Student: An arginine on one of the target's helices faces the CDR3 loop of this nanobody. The target is a bacterial DUF7768 domain-containing protein.

Its sequence is: MNITKTNETNIEQKKSEEKKIVFICSPFAGDIEGNTERARRYGRFAVTKNAIPIIPHLMYPQFLCEDEPEERKLGLAMGLVLLSKCQELWVFGGKVTSGMAVEIDKAKSVNMPIRYFDTHCKPVGGMR

The starting nanobody is: EVQLVESGGGLVQAGGSLRLSCVASGIIKNTMFTAWYRQPPGNERDWVATIFDGFEFYADSVKGRFTVSRDNAKNTLYLQMNSLEPEDTATYYCWDDILRIWGQGTLVTVSS

Predicted structure:
């Protein structure tokens, strides 16, 4: 009689203990090599914090042509879809770029928690 | 070669308005200039405003005072700056995300 309830409770507890899926928001265009290297470090940082990082600007350039406006727009749009499926937005670097502003605005519109870090992965501004 | 050319800068008194324009010269294939940045004297370049997919995004410091817009027929990006403050003094730049180039910049000076 209680096996079904126990299993449902255990499943719910396991789900609540699962790692958070976080979107890595960092500079996208410009210094591609430097930004890619920094994004890799931000991804590693998220792993050390027991989170699952989603980093579209490490993924989409592997198979989208960033030099074509329609493919660049597609990558940005798909990134926003992925963002909507994340639990938190983690913003890195001390400056907001055009692409980051779009992602930050989306996160705010759905009341997603946003955390800010500098380029050395130190918290800045906190949860505010 | 493609160049981004900003214009419309100048000297204006606090509370005044200016409209900046950015156009691409040369072959206009594969461009995506949708953002304004500014560089205050002695400081780094900061993001100001972006228009993307019909939506407008603004830095907090300019929200409510600046309006970004685009005329696709003229391939021109605009920045309408109202209620200007001395802190808005900067060289304003247009940025192309595809070509990864800046325009030459247009200086805006706001006197008190």
């Amino acid at each position: 009689m209680n096996i079904t309830k126990t299993n449902e409770t255990n499943i719910e507890q396991k789900k609540s203990e699962e790692k958070k899926i976080v979107f890595i928001c960092s500079p996208f265009a410009g210094d591609i090599e430097g930004n890619t290297e920094r994004a890799r470090r931000y991804g590693r940082f998220a792993v050390t914090k027991n989170a699952i990082p989603i980093i579209p600007h490490l993924m989409y350039p592997q198979f989208l042509c960033e030099d074509e406006p329609e493919e660049r727009k597609l990558g940005l749009a798909m990134g926003l879809v992925l963002l909507s499926k994340c639990q938190e937005l983690w913003v890195f670097g001390g400056k907001v770029t055009s692409g980051m502003a779009v992602e930050i605005d989306k996160a705010k519109s759905v009341n997603m928690p946003i955390r800010y870090f500098d380029t050395h992965c130190k918290p800045v501004g906190g949860m505010r | 070669e493609v160049q981004l050319v900003e214009s419309g800068g100048g000297l204006v008194q606090a509370g005044g308005s200016l409209r900046l324009s950015c156009v691409a010269s040369g072959i206009i294939k594969n461009t995506m200039f949708t953002a304004w940045y500014r560089q205050p004297p002695g400081n780094e370049r900061d993001w100001v405003a972006t228009i993307f997919d019909g939506f407008e995004f603004y830095a907090d410091s300019v929200k409510g005072r600046f309006t970004v817009s685009r005329d696709n027929a003229k391939n021109t990006l605009y920045l309408q700056m109202n209620s200007l403050e001395p802190e808005d003094t900067a060289t304003y730049y247009c940025w192309d995300d595809i070509l990864r180039i800046w325009g030459q910049g247009t200086l805006v000076t706001v006197s008190s």

How do the two meet?

Tutor: All structures and binding outcomes here are computational predictions, and none has been measured. Numbering runs sequentially along each chain, not by an antibody scheme. That arginine, target Arg72, forms a salt bridge with binder Asp97. The binder's CDR2 lies against target Leu76, Val102 and Asp105, while its framework covers the stretch from target Lys95 to Ala101.

Student: What does F52I do in CDR2?

Tutor: It is predicted to weaken binding, so the starting design remains the incumbent. Binder Phe52 rests against target Leu76, which isoleucine hardly reaches. The shorter, branched side chain probably cannot replace the ring's broad hydrophobic surface.

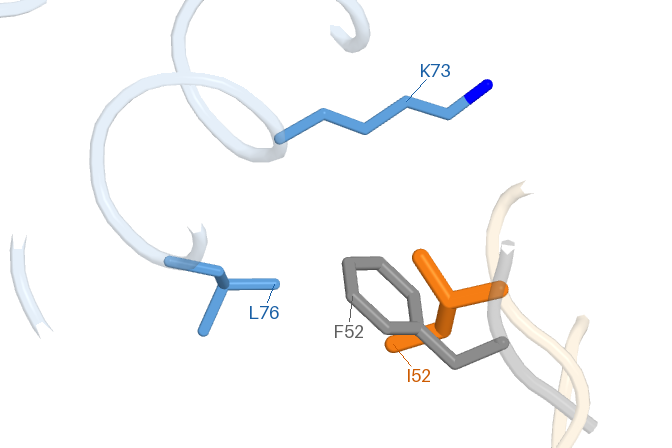
F52I beside target Lys73 and Leu76, with the old side chain gray, the new one orange and target residues blue. Dashes in these pictures mark polar contacts in a single prediction; some don't hold up in repeat predictions, and the text doesn't count them.

Student: And F57Y, in the same loop?

Tutor: This mutant is a better predicted binder and becomes the incumbent. Either ring lies against target Val102 and Asp105. Elsewhere, binder Phe33 gains contact with target Ser98, and binder Arg100 leaves target Ile32. The hydroxyl may suit the polar surroundings of Asp105, though no new hydrogen bond appears.

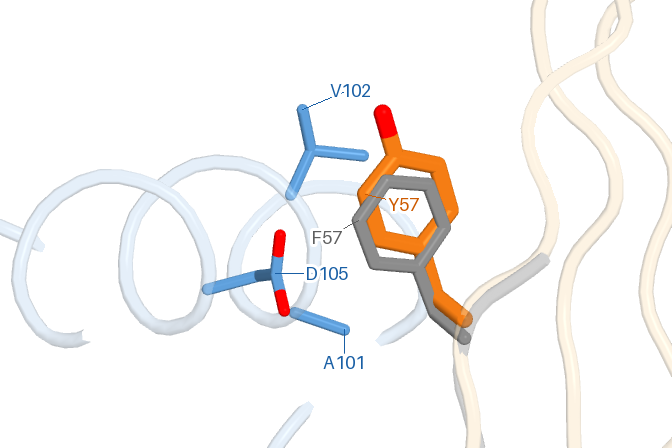
F57Y with target Ala101, Val102 and Asp105.

Student: What about A35G in CDR1?

Tutor: Predicted binding is essentially unchanged, and alanine stays. Binder Ala35 only grazes target Ser98, and glycine makes no lasting contact, so the methyl seems to contribute little. Binder Met32 also loses touch with target Lys73.

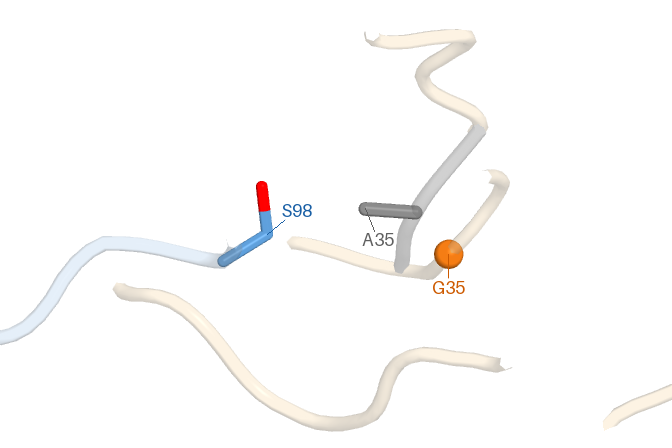
A35G with target Ser98.

Student: How does Y57W fare?

Tutor: It is a poorer predicted binder than the incumbent. Tryptophan keeps tyrosine's contacts with target Val102 and Asp105 and even adds a hydrogen bond to the latter. The contacts don't explain the loss, although the larger ring may fit less comfortably.

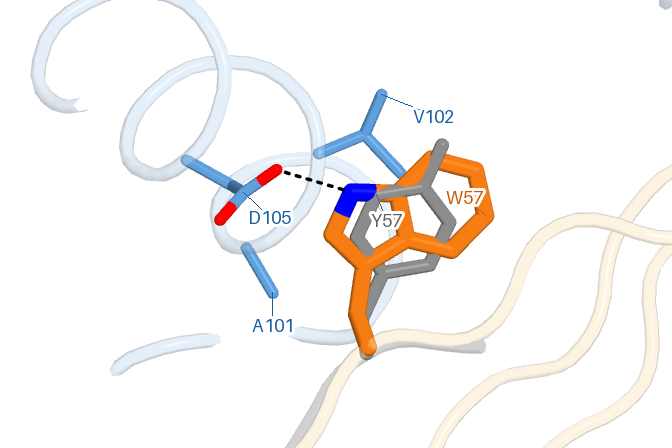
Y57W with target Ala101, Val102 and Asp105.

Student: What happens with I98L in CDR3?

Tutor: By the model, it is about as likely to bind, so it is not kept. Both isomers lean on target Pro69 and Arg72, suggesting that this patch accepts either shape. Binder Arg100 regains target Ile32 without evident benefit.

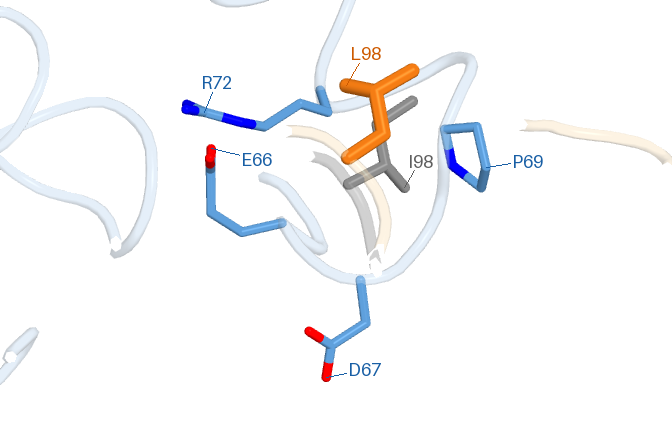
I98L with target Glu66, Asp67, Pro69 and Arg72.

Student: And T50V in CDR2?

Tutor: That substitution is predicted to weaken binding. Binder Thr50 hydrogen-bonds to target Ser98, whereas valine, with a methyl replacing the hydroxyl, can only press against it. Binder Tyr37 gains a hydrogen bond to that serine and binder Arg100 touches target Ile32, but these apparently don't offset a nonpolar group in a polar spot.

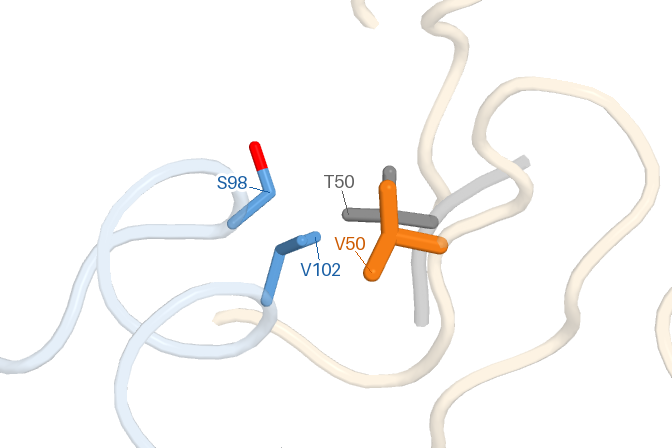
T50V with target Ser98 and Val102.

Student: What does D53R do?

Tutor: The mutant is far less likely to bind, by the model. In the incumbent, CDR2's Asp53 lies against target Lys73 and forms a salt bridge with it. Arginine would put like charges together, a plausible cause, but the mutant cannot be placed reliably enough to describe its contacts.

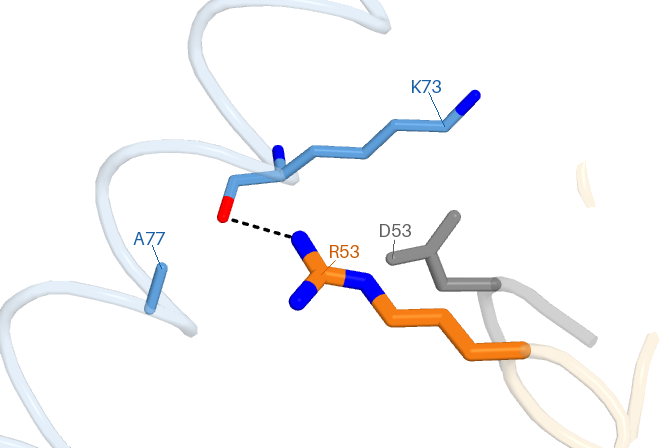
D53R with target Lys73 and Ala77.

Student: How about N30H in CDR1?

Tutor: It makes little difference to predicted binding, and the incumbent stands. Binder Asn30 touches target Pro69, while histidine finds no consistent partner. That contact appears dispensable.

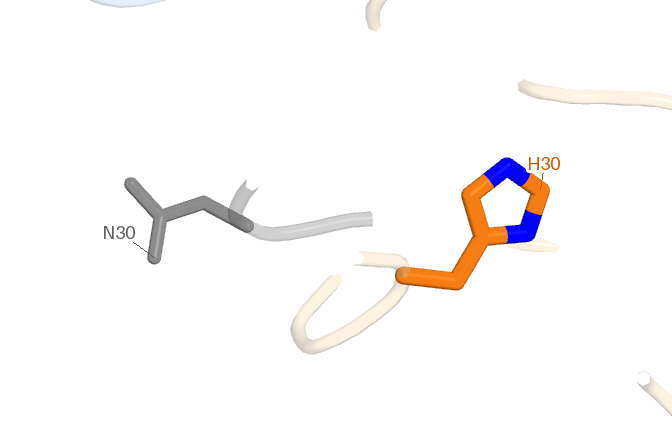
N30H, with the old binder laid onto the new pose and no target residue near enough to draw.

Student: And M32R, further along that loop?

Tutor: It is a much poorer predicted binder. Binder Met32 sits against target Lys73, but arginine settles on nothing, and binder Ile98 trades target Arg72 for Lys73. Since A35G loses the methionine contact harmlessly, the likelier problem is a positive charge near those two basic target residues.

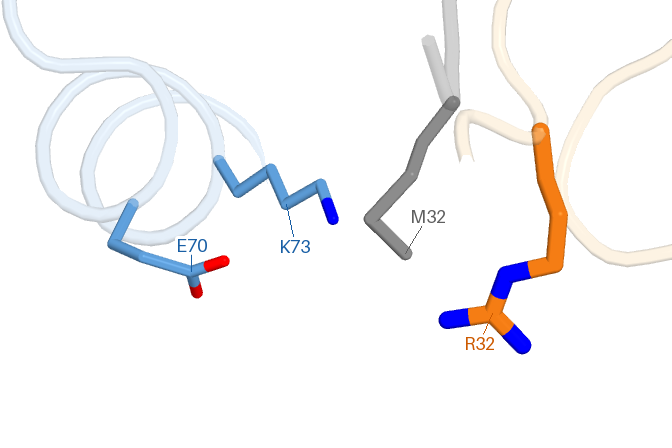
M32R with target Glu70 and Lys73.

Student: What comes of N30G?

Tutor: Predicted binding stays level, so asparagine remains. Its contact with target Pro69 gives way to glycine's faint brush with target Glu70. Binder Arg100 picks up target Ile32, and binder Met32 lets go of target Lys73. As with histidine, the position seems tolerant.

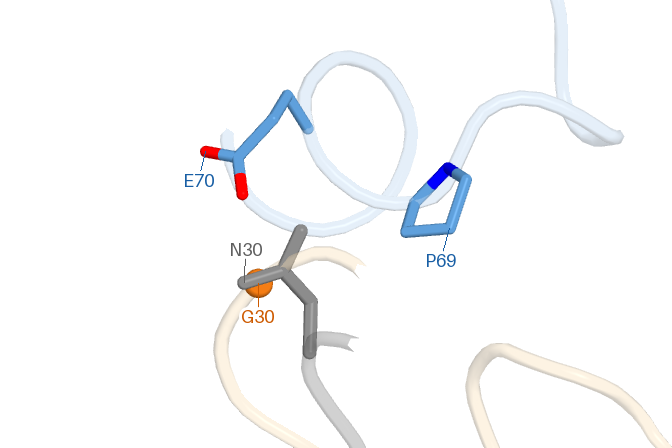
N30G with target Pro69 and Glu70.

Student: What about A35L?

Tutor: It is predicted to weaken binding greatly. Leucine presses on target Ser98, which alanine only skims, and the pose shifts. New contacts form with target Lys73, Ala77 and Asp105, but binder Asp46 loses its salt bridge to target Lys95, and binder Met32 and Phe33 each lose a contact. There is probably too little room for leucine.

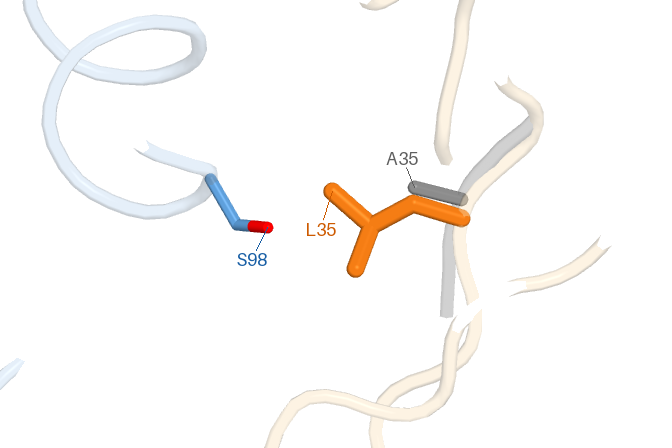
A35L with target Ser98, the old binder laid onto the new pose.

Student: And A35N at the same position?

Tutor: This is a poorer predicted binder than the incumbent. Unlike alanine, asparagine sits firmly against target Ser98 and hydrogen-bonds to it. However, binder Phe33 loses that serine and binder Met32 loses target Lys73. Taken with glycine and leucine, this suggests that staying small matters more here than adding a bond.

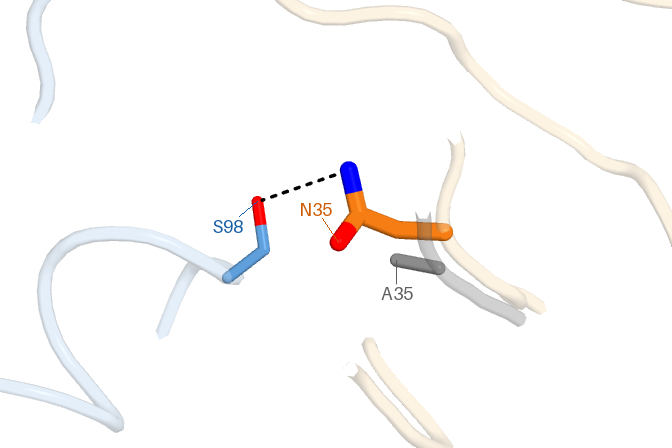
A35N with target Ser98.

Student: How does R100K in CDR3 compare?

Tutor: It is a comparable predicted binder and is not carried forward. Binder Arg100 forms a salt bridge with target Asp67, whereas lysine touches target Ala29 and approaches the like-charged target Arg72. That looks unfavorable, so the contacts leave the even outcome unexplained.

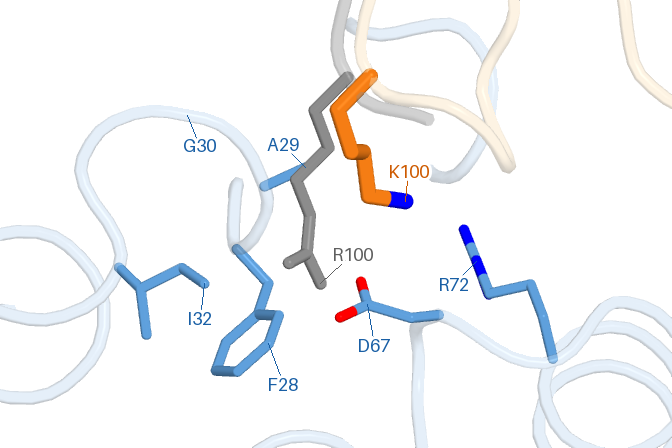
R100K with target Phe28, Ala29, Gly30, Ile32, Asp67 and Arg72.

Student: What does D97V do?

Tutor: By the model, binding becomes far less likely. Valine cannot replace the salt bridge from binder Asp97 to target Arg72, and no trustworthy arrangement of the complex emerges. The charge pair may anchor CDR3.

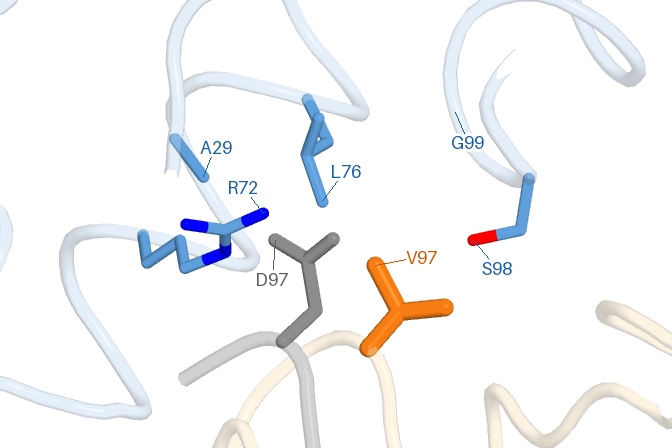
D97V with target Ala29, Arg72, Leu76, Ser98 and Gly99.

Student: And T50S?

Tutor: It is predicted to strengthen binding and joins F57Y in the incumbent. Serine gives up threonine's hydrogen bond and scarcely meets target Ser98. Binder Tyr37 gains a hydrogen bond to that target residue, and binder Phe52 closes against it. Binder Phe33 leaves it for target Lys73, which binder Met32 releases. T50V gains the Tyr37 bond too, so that alone is no explanation. Perhaps a smaller polar side chain lets its neighbors settle better.

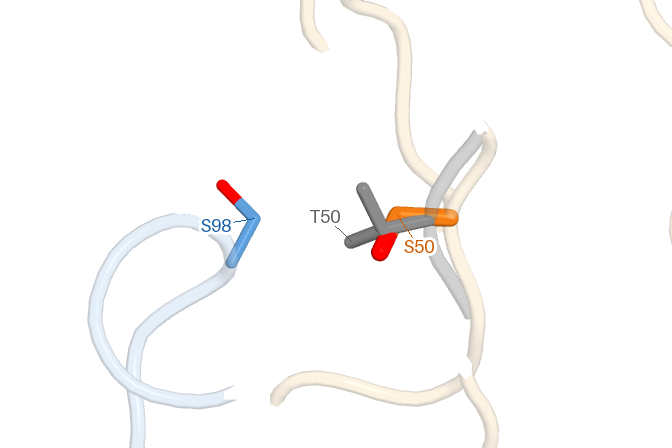
T50S with target Ser98.

Student: What happens with D97G?

Tutor: The mutant is a far poorer predicted binder. The salt bridge to target Arg72 is replaced by a backbone hydrogen bond, and binder Met32, Phe33 and Phe52 rearrange their contacts. Valine and glycine differ greatly in shape, so the missing negative charge is the likely common cause.

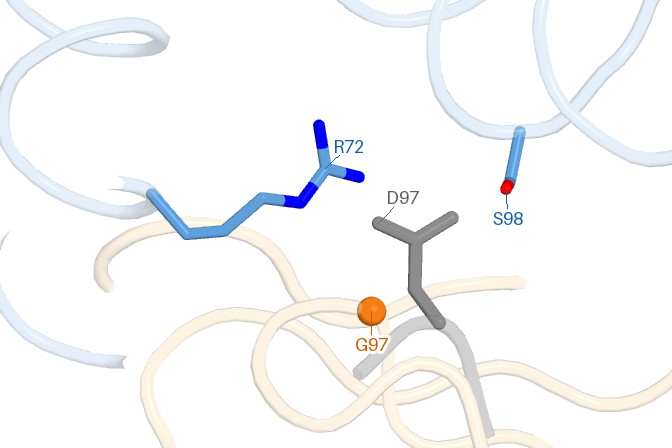
D97G with target Arg72 and Ser98.

Student: How about I98V?

Tutor: It is more likely to bind, by the model, and becomes the incumbent. Valine keeps isoleucine's contacts with target Asp67, Pro69 and Arg72 and adds target Glu68. Being one carbon smaller may let it nestle closer to this stretch.

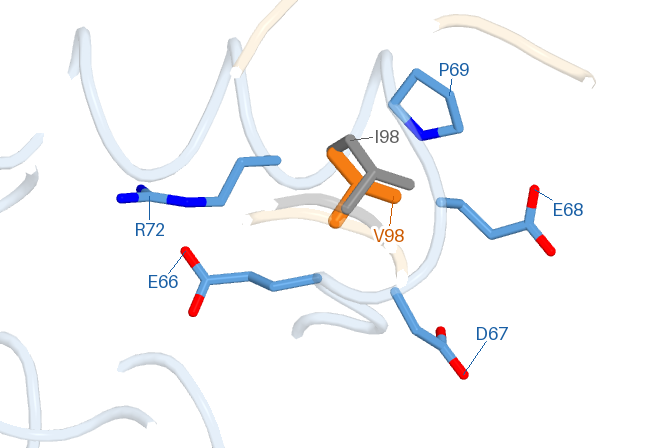
I98V with target Glu66, Asp67, Glu68, Pro69 and Arg72.

Student: Which design is best overall?

Tutor: The one carrying F57Y+T50S+I98V. It is a far better predicted binder than the start, and its interface is modelled with confidence.

Its sequence is: EVQLVESGGGLVQAGGSLRLSCVASGIIKNTMFTAWYRQPPGNERDWVASIFDGFEYYADSVKGRFTVSRDNAKNTLYLQMNSLEPEDTATYYCWDDVLRIWGQGTLVTVSS

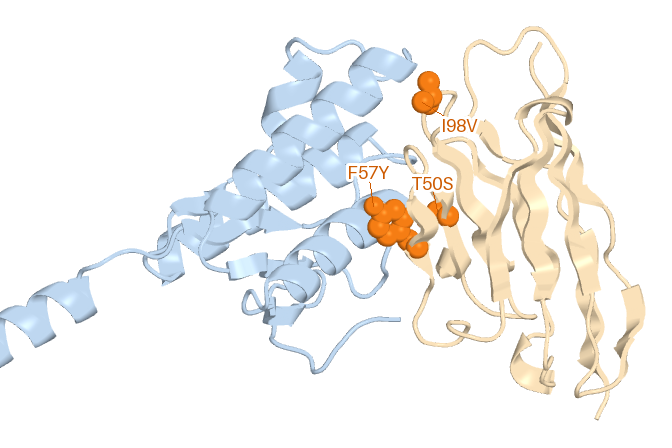
The final complex, with the target pale blue, the binder pale orange and the side chains changed by F57Y+T50S+I98V as orange spheres.

Student: So what does this target want from a binder?

Tutor: The predictions favor acidic partners for target Arg72 and Lys73, supplied by binder Asp97 and Asp53. Around target Ser98 they favor small binder side chains, alanine or glycine at 35 and serine at 50. They also prefer phenylalanine at binder position 52, tyrosine at 57 against target Val102 and Asp105, and a compact valine at 98 beside target Pro69. Binder Lys29, Phe33, Tyr37, Asp46, Trp47 and Trp95 also make contacts, though no substitution tests them, while positions 30 and 100 tolerate the changes tried.

By the model, the things to avoid in the binder are losing either aspartate at 53 or 97, placing arginine at 32 or 53, enlarging 35, and using valine at 50, isoleucine at 52 or tryptophan at 57.